The target was a DUF3224 domain-containing protein from a Chloroflexota bacterium.

Target sequence: MRNLWRKTLLGAGMAVAALLVGSPGSASTQVAFNGTFQNISARTTDFRQADGNTFISQTVQVVYAGDLSGSVVEHIDLVIHPDGSLNFNGADVCACTLAGTGRSGTLVLPFSGTGDASGAASGRFTIKGVGSLANLHGVGTFQSSNGGSSGPFSGVYHFDP

Starting minibinder sequence: MSEENKRLLVALKDADGKVTRYLLTEAEYLALAAKARAKYGNTYSITILPVDLATATEEDVEIFETLVRVNFGPVDNKMPESLRNKLLQ

The predicted pose of the binder on its target:
Amino acid sequence: MRNLWRKTLLGAGMAVAALLVGSPGSASTQVAFNGTFQNISARTTDFRQADGNTFISQTVQVVYAGDLSGSVVEHIDLVIHPDGSLNFNGADVCACTLAGTGRSGTLVLPFSGTGDASGAASGRFTIKGVGSLANLHGVGTFQSSNGGSSGPFSGVYHFDP
Amino acid sequence: MSEENKRLLVALKDADGKVTRYLLTEAEYLALAAKARAKYGNTYSITILPVDLATATEEDVEIFETLVRVNFGPVDNKMPESLRNKLLQ
Repeated sequence: MRNLWRKTLLGAGMAVAALLVGSPGSASTQVAFNGTFQNISARTTDFRQADGNTFISQTVQVVYAGDLSGSVVEHIDLVIHPDGSLNFNGADVCACTLAGTGRSGTLVLPFSGTGDASGAASGRFTIKGVGSLANLHGVGTFQSSNGGSSGPFSGVYHFDP
Repeated sequence: MSEENKRLLVALKDADGKVTRYLLTEAEYLALAAKARAKYGNTYSITILPVDLATATEEDVEIFETLVRVNFGPVDNKMPESLRNKLLQ
């Protein structure tokens, strides 16, 4: 069950990585990362319906594993359309460890994405470090086939000079 | 004012992908979550919809089942009639 889902939807993360590699010679080195997320619990904080759409807000406890790992608190807003498709946006706050760096700290990861009635979902995020990681920035993408409850993520980050 | 009527509709997706539904108080939910962590480690997922027994309706059932599909993807079961009756009665 813990095998990584190998469907690669190379979205904004790959495009951003290519752009960042093309930065001037004084730019920081881009660090590629891969990982998985697992939603542990999702608590609905708001629910309403209007014009055939369903609007849901949730607070989610999440765990990351891989090159970014740690405990995560997520806030997410979703809109479910009459055909079962959905749009979502939110932010993760991760008490993260960065593999291979010896560094840990808080990352804030705003995200958005889409899904369909089959449970397929995908999206993109940015990364901004806080406090001891304040010079960290990144971007990535994520996918899921089980309604967003778990899946792979990947992207790049760098530290400002 | 209505603390004694507050409940949580809870769906637990275990490590094998089996989904079980509950109608719990907050204290019962915390106990369930602790048992799930002890039994399954990090390979489970929980969906929670707060409800009020005094005002719960069929719409709450539909909302909850929608959340289960949104959070877990397609599932092969739905809320048992006995649980539905406890919520709506």

All structures and binding effects described here were computed, and none was measured.

The first design carried E26D in the binder's first helix, where Glu26 formed a salt bridge with target Arg43. The substitution was predicted to be harmful, and the binder could not be placed reliably. Aspartate keeps the charge but is one methylene shorter, so it may have struggled to reach the arginine.

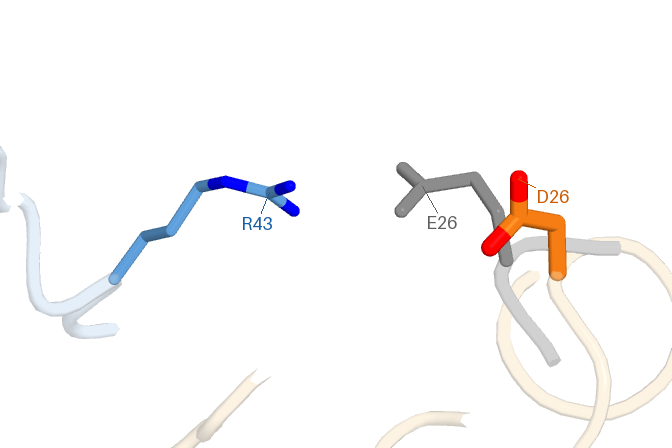
E26D beside target Arg43, with the old side chain gray, the new one orange and the target residue blue. Throughout, dashed lines are the polar contacts of just the one model drawn; only those that persist from model to model count as bonds in the text.

I63Q changed an isoleucine in the binder's second helix that rested against target Phe47. Predicted affinity decreased sharply, and no dependable pose emerged. A polar amide was probably a poor replacement for hydrocarbon against that ring.

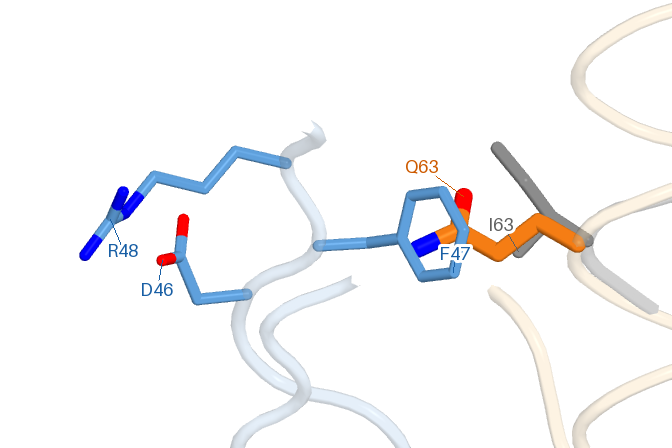
I63Q laid onto the earlier design's pose, with target Asp46, Phe47 and Arg48.

In the binder's third strand, T47V replaced a threonine that only grazed target Ala42. This design scored far above the start and became the best design so far, so Val47 was carried forward. Valine also just grazed Ala42, while binder Ile63 gained packing against target Gln49. Exchanging a hydroxyl for a methyl may have stabilized the strand, though the direct contact explains little.

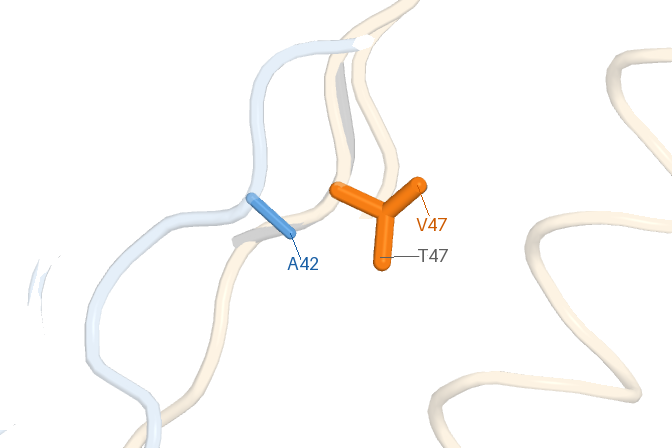
T47V beside target Ala42.

Further along that strand, P50Y replaced a proline in light contact with target Arg43 and Thr44. By the model, this design was much less likely to bind than the best design so far, and its placement was uncertain. The end of the strand may need proline's compact shape or its restricted backbone.

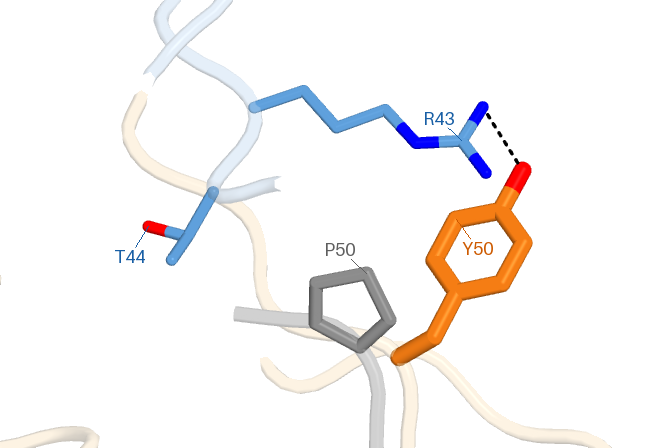
P50Y with target Arg43 and Thr44.

V70Y altered a second-helix valine that sat against target Ile80 and Leu86. It was predicted to be very damaging. The tyrosine packed against target Leu78 and Leu86 instead, and binder Lys13 lost its hydrogen bond to target Ser149. The large ring probably fitted this hydrophobic patch poorly and nudged the binder aside.

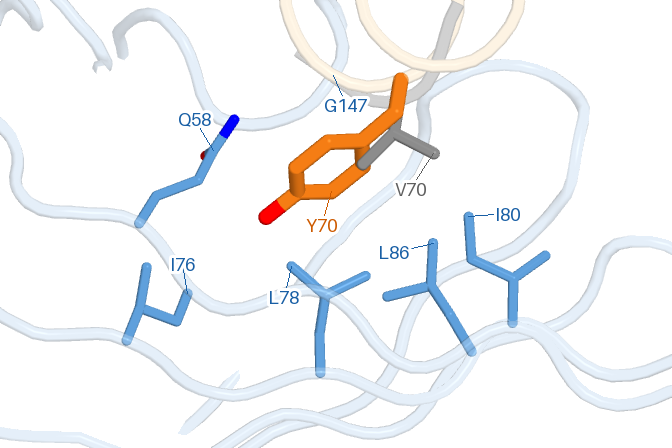
V70Y among target residues including Leu78, Ile80 and Leu86.

Binder Ile48, changed next by I48A, lay in the third strand, pairing its backbone with target Ala42 and Thr44 and packing against target Arg43. The design scored far below the best design so far and had no trustworthy pose. Alanine offers less packing surface and favors strands less, and either could have undermined the pairing.

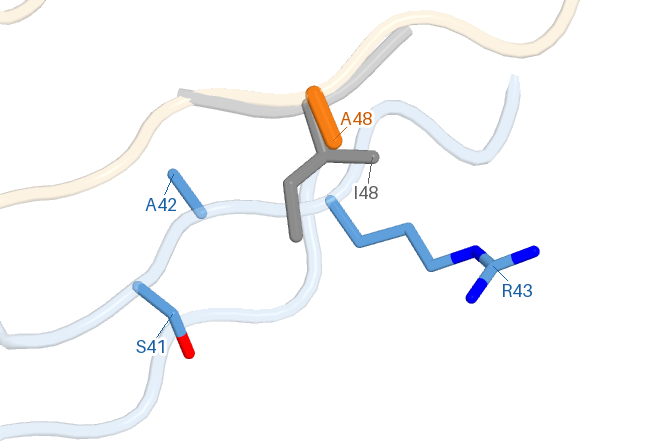
I48A with target Ser41, Ala42 and Arg43.

S45Q replaced a third-strand serine that hydrogen-bonded to the backbone of target Asn39. Predicted affinity decreased. The glutamine only brushed the target, and although binder Asn71 gained a backbone hydrogen bond to target Ser149, binder Lys13, Asn42 and Tyr44 each lost a contact. A longer side chain may not sit easily where the chains run so close.

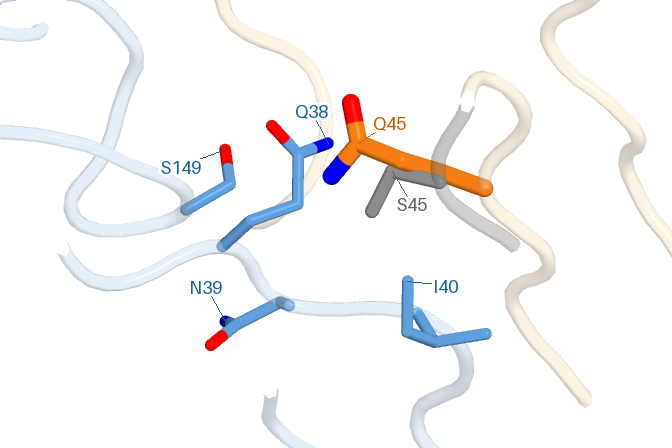
S45Q with target Gln38, Asn39, Ile40 and Ser149.

P50Q returned to the binder proline that skimmed target Arg43 and Thr44. This substitution was predicted to be harmful. Gln50 found no lasting contact. Binder Asn71 gained a hydrogen bond to target Gln58, but binder Ile48 lost one to target Thr44, and binder Leu49 and Ile63 lost some packing. As with tyrosine, removing the proline may have unsettled the end of the strand.

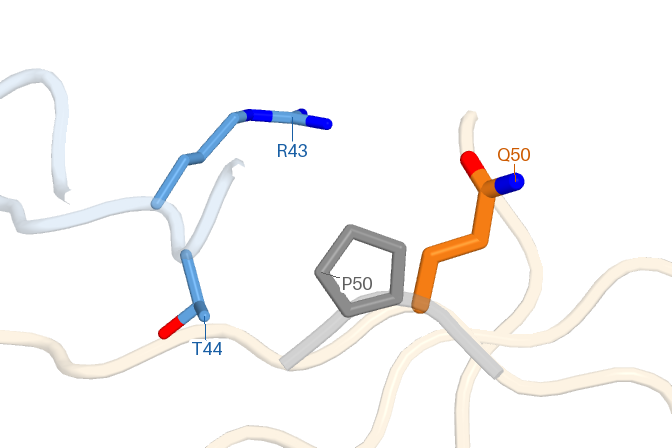
P50Q with target Arg43 and Thr44.

I48V took a single carbon from the binder isoleucine that lay against target Arg43 and paired with target Ala42 and Thr44. Predicted affinity decreased steeply. Valine kept all of those interactions, so the contacts do not explain the loss. Together with the alanine result, it suggests that the full bulk of isoleucine mattered.

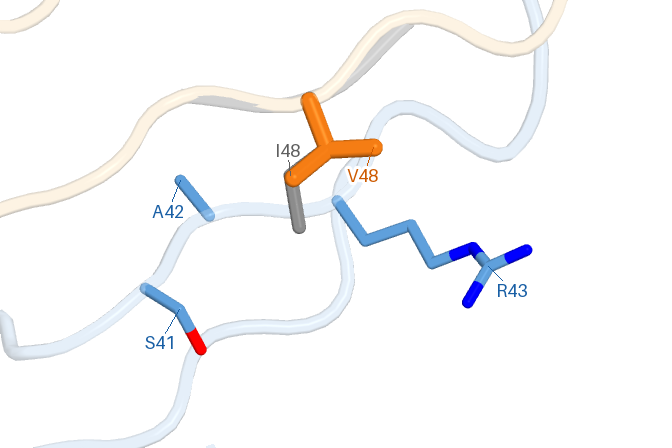
I48V with target Ser41, Ala42 and Arg43.

In the binder loop before the third strand, N42D changed an asparagine nestled against target Ile40 and Val63. The model made this design far less likely to bind. Aspartate touched the same residues, so the likely cost was holding a negative charge against a nonpolar surface.

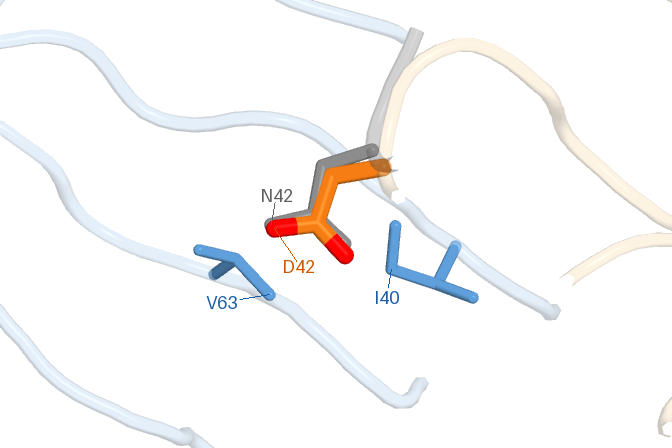
N42D with target Ile40 and Val63.

Y44N, in the same loop, replaced a tyrosine that leaned on target Ile40 and made a backbone hydrogen bond to target Gln38. It was predicted to be tolerated, scoring about level with the best design so far, and was not carried forward. Asn44 made only glancing contacts, and the binder lost its Lys13 bond to target Ser149 and its Asn42 packing on target Val63. The aromatic ring was apparently dispensable.

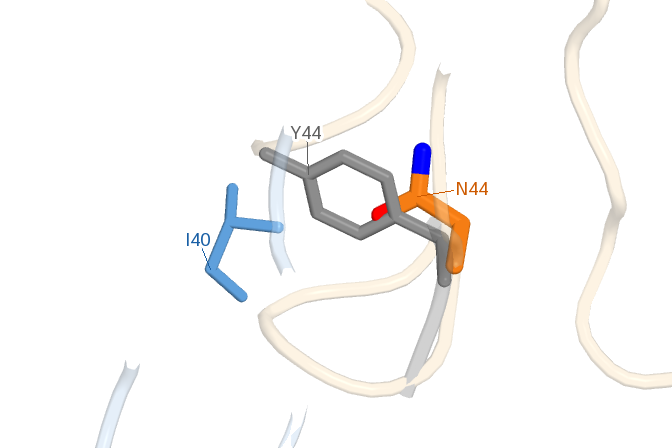
Y44N beside target Ile40.

R69M replaced a second-helix arginine that hydrogen-bonded to the backbone of target Gly84. The result scored far below the best design so far, with no well-defined pose. Methionine is long but cannot donate a side-chain hydrogen bond, which suggests that the arginine's charged tip mattered.

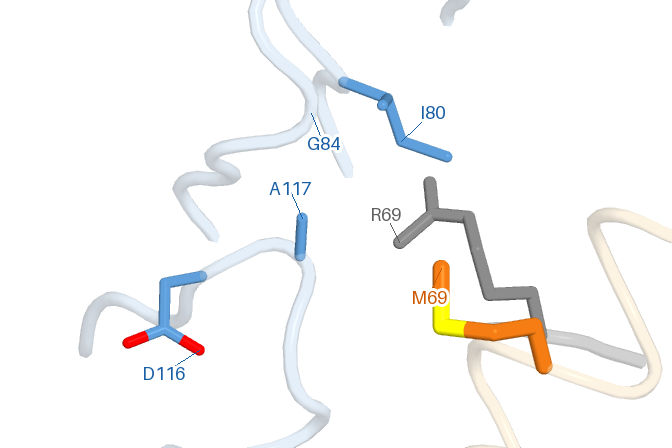
R69M with target Ile80, Gly84, Asp116 and Ala117.

With S45N, an asparagine took the place of the binder serine bonded to the backbone of target Asn39. This was predicted to be very harmful. Asn45 kept the bond and added packing on Asn39, and binder Asn71 gained a backbone bond to target Ser149. However, binder Lys13 and Tyr44 lost their bonds to target Ser149 and Gln38, respectively. Both amides at this position thus seemed to disturb other contacts, perhaps through their size.

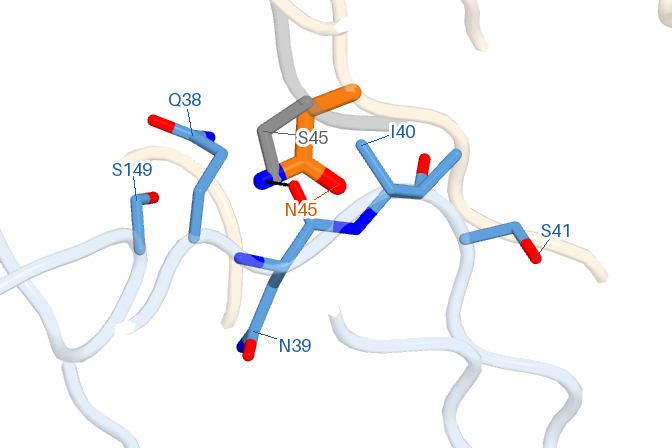
S45N among target residues including Gln38, Asn39 and Ser149.

I63V shortened the second-helix isoleucine that now touched both target Phe47 and Gln49. A large decrease in predicted affinity followed. Valine reached Phe47 but not Gln49, and binder Asn42 came away from target Val63. Shorter reach and valine's weaker preference for helices may both have contributed.

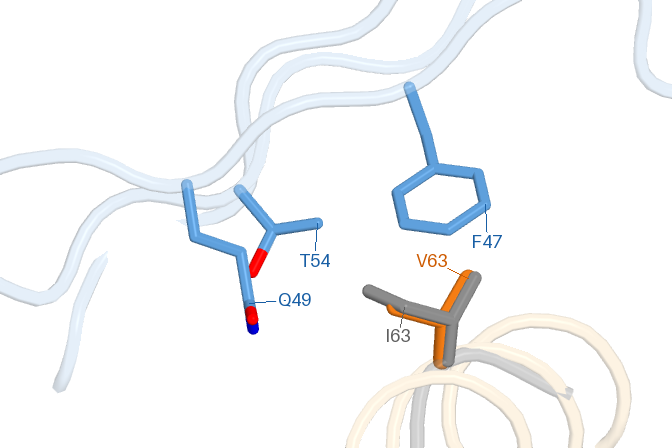
I63V with target Phe47, Gln49 and Thr54.

R69N put an asparagine where the binder's arginine had bonded to the backbone of target Gly84. The design was far less likely to bind, by the model, and its position on the target was unresolved. Asparagine can donate hydrogen bonds but is short and neutral. Read with the methionine result, this suggests a need for both length and a donating, perhaps charged, tip.

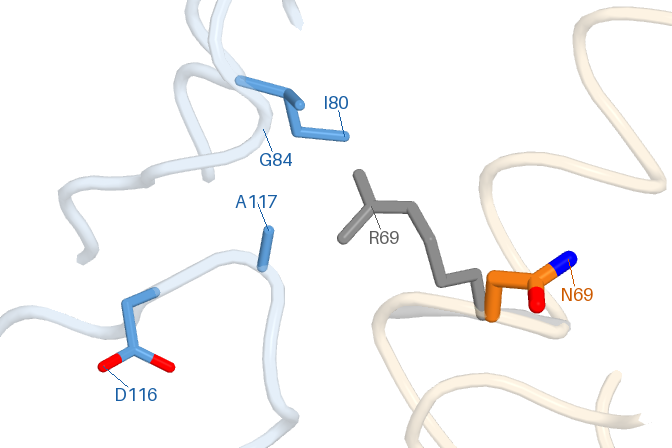
R69N laid onto the earlier design's pose, with target Ile80, Gly84, Asp116 and Ala117.

Y44Q revisited the binder's loop tyrosine, with its packing on target Ile40 and backbone bond to target Gln38. It was predicted to be strongly damaging. Glutamine made only faint contacts, and target Ser149 bonded to binder Asn71 in place of Lys13. Binder Ser45 also lost its bond to target Asn39. That bond survived Y44N, which may explain why such similar amides fared so differently.

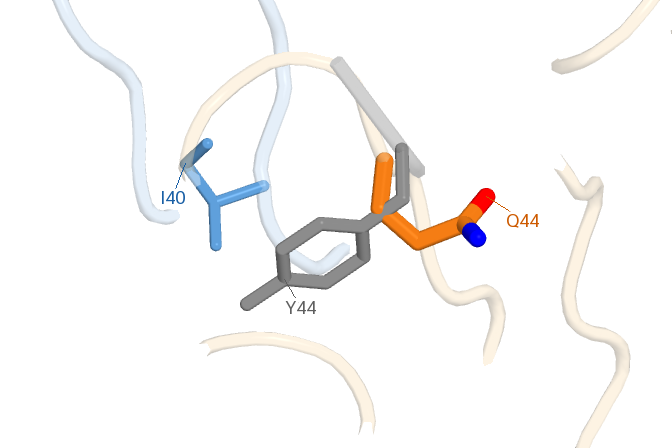
Y44Q beside target Ile40.

L30Q changed a leucine in the binder's first helix that had no persistent contact with the target. The substitution was predicted to be advantageous and joined T47V in the best design so far. Gln30 had no persistent contact either, so the interface does not account for the gain. A polar residue may simply have suited this part of the binder's fold.

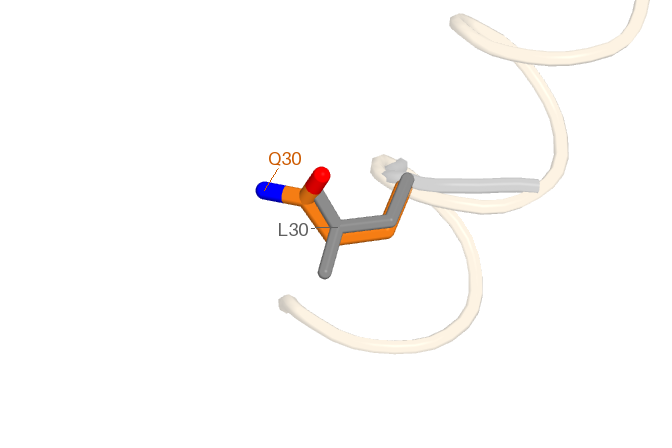
L30Q, with no target residue near enough to be drawn.

On that background, I63R replaced the second-helix isoleucine lying against target Phe47 and Gln49. Predicted affinity increased greatly, and the substitution was kept. Arg63 packed on Phe47, and binder Thr66 and Leu67 joined it there as binder Leu49 let go. Binder Asn71 also gained a hydrogen bond to target Gln58. Arginine's long aliphatic stem may cover the ring while leaving its charge in solvent, letting the helix settle in a way that the shorter glutamine and valine did not.

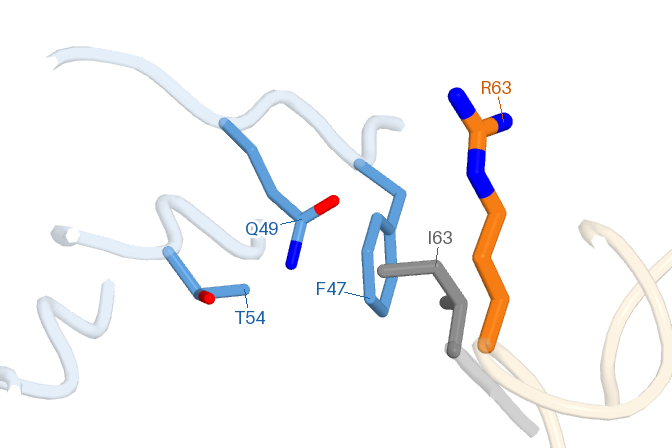
I63R with target Phe47, Gln49 and Thr54.

The best design overall combined L30Q, T47V and I63R. It scored far above the start, and its interface was predicted with confidence.

Final sequence: MSEENKRLLVALKDADGKVTRYLLTEAEYQALAAKARAKYGNTYSIVILPVDLATATEEDVERFETLVRVNFGPVDNKMPESLRNKLLQ

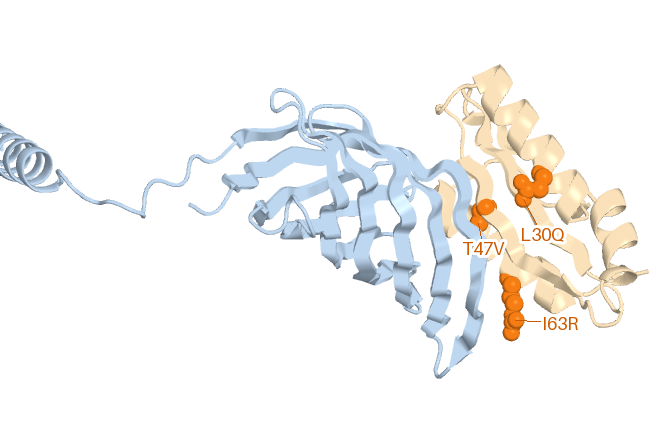
The whole final complex, with the target pale blue, the binder pale orange and the side chains that differ from the start as orange spheres.

For this target, the predictions favored a binder strand whose Ile46 and Ile48 paired backbone to backbone with target Ile40, Ala42 and Thr44. Along that strand they preferred a small serine at 45, valine over threonine at 47, a full isoleucine at 48 and proline at 50. In the preceding loop, binder position 42 did better neutral against target Ile40 and Val63, and 44 accepted tyrosine or asparagine but not glutamine. The first helix did best with glutamate at 26, reaching target Arg43, and glutamine at 30, outside the interface.

The binder's second helix carried much of the remaining interface. There the predictions favored a long arginine at 63, sharing target Phe47 with binder Thr66 and Leu67, an arginine at 69, and a compact valine at 70 against target Ile80. They disfavored shortening binder residues 26, 48, 63 or 69, enlarging 45, 50 or 70, and placing a negative charge at 42, even where the substituted residue kept its contacts.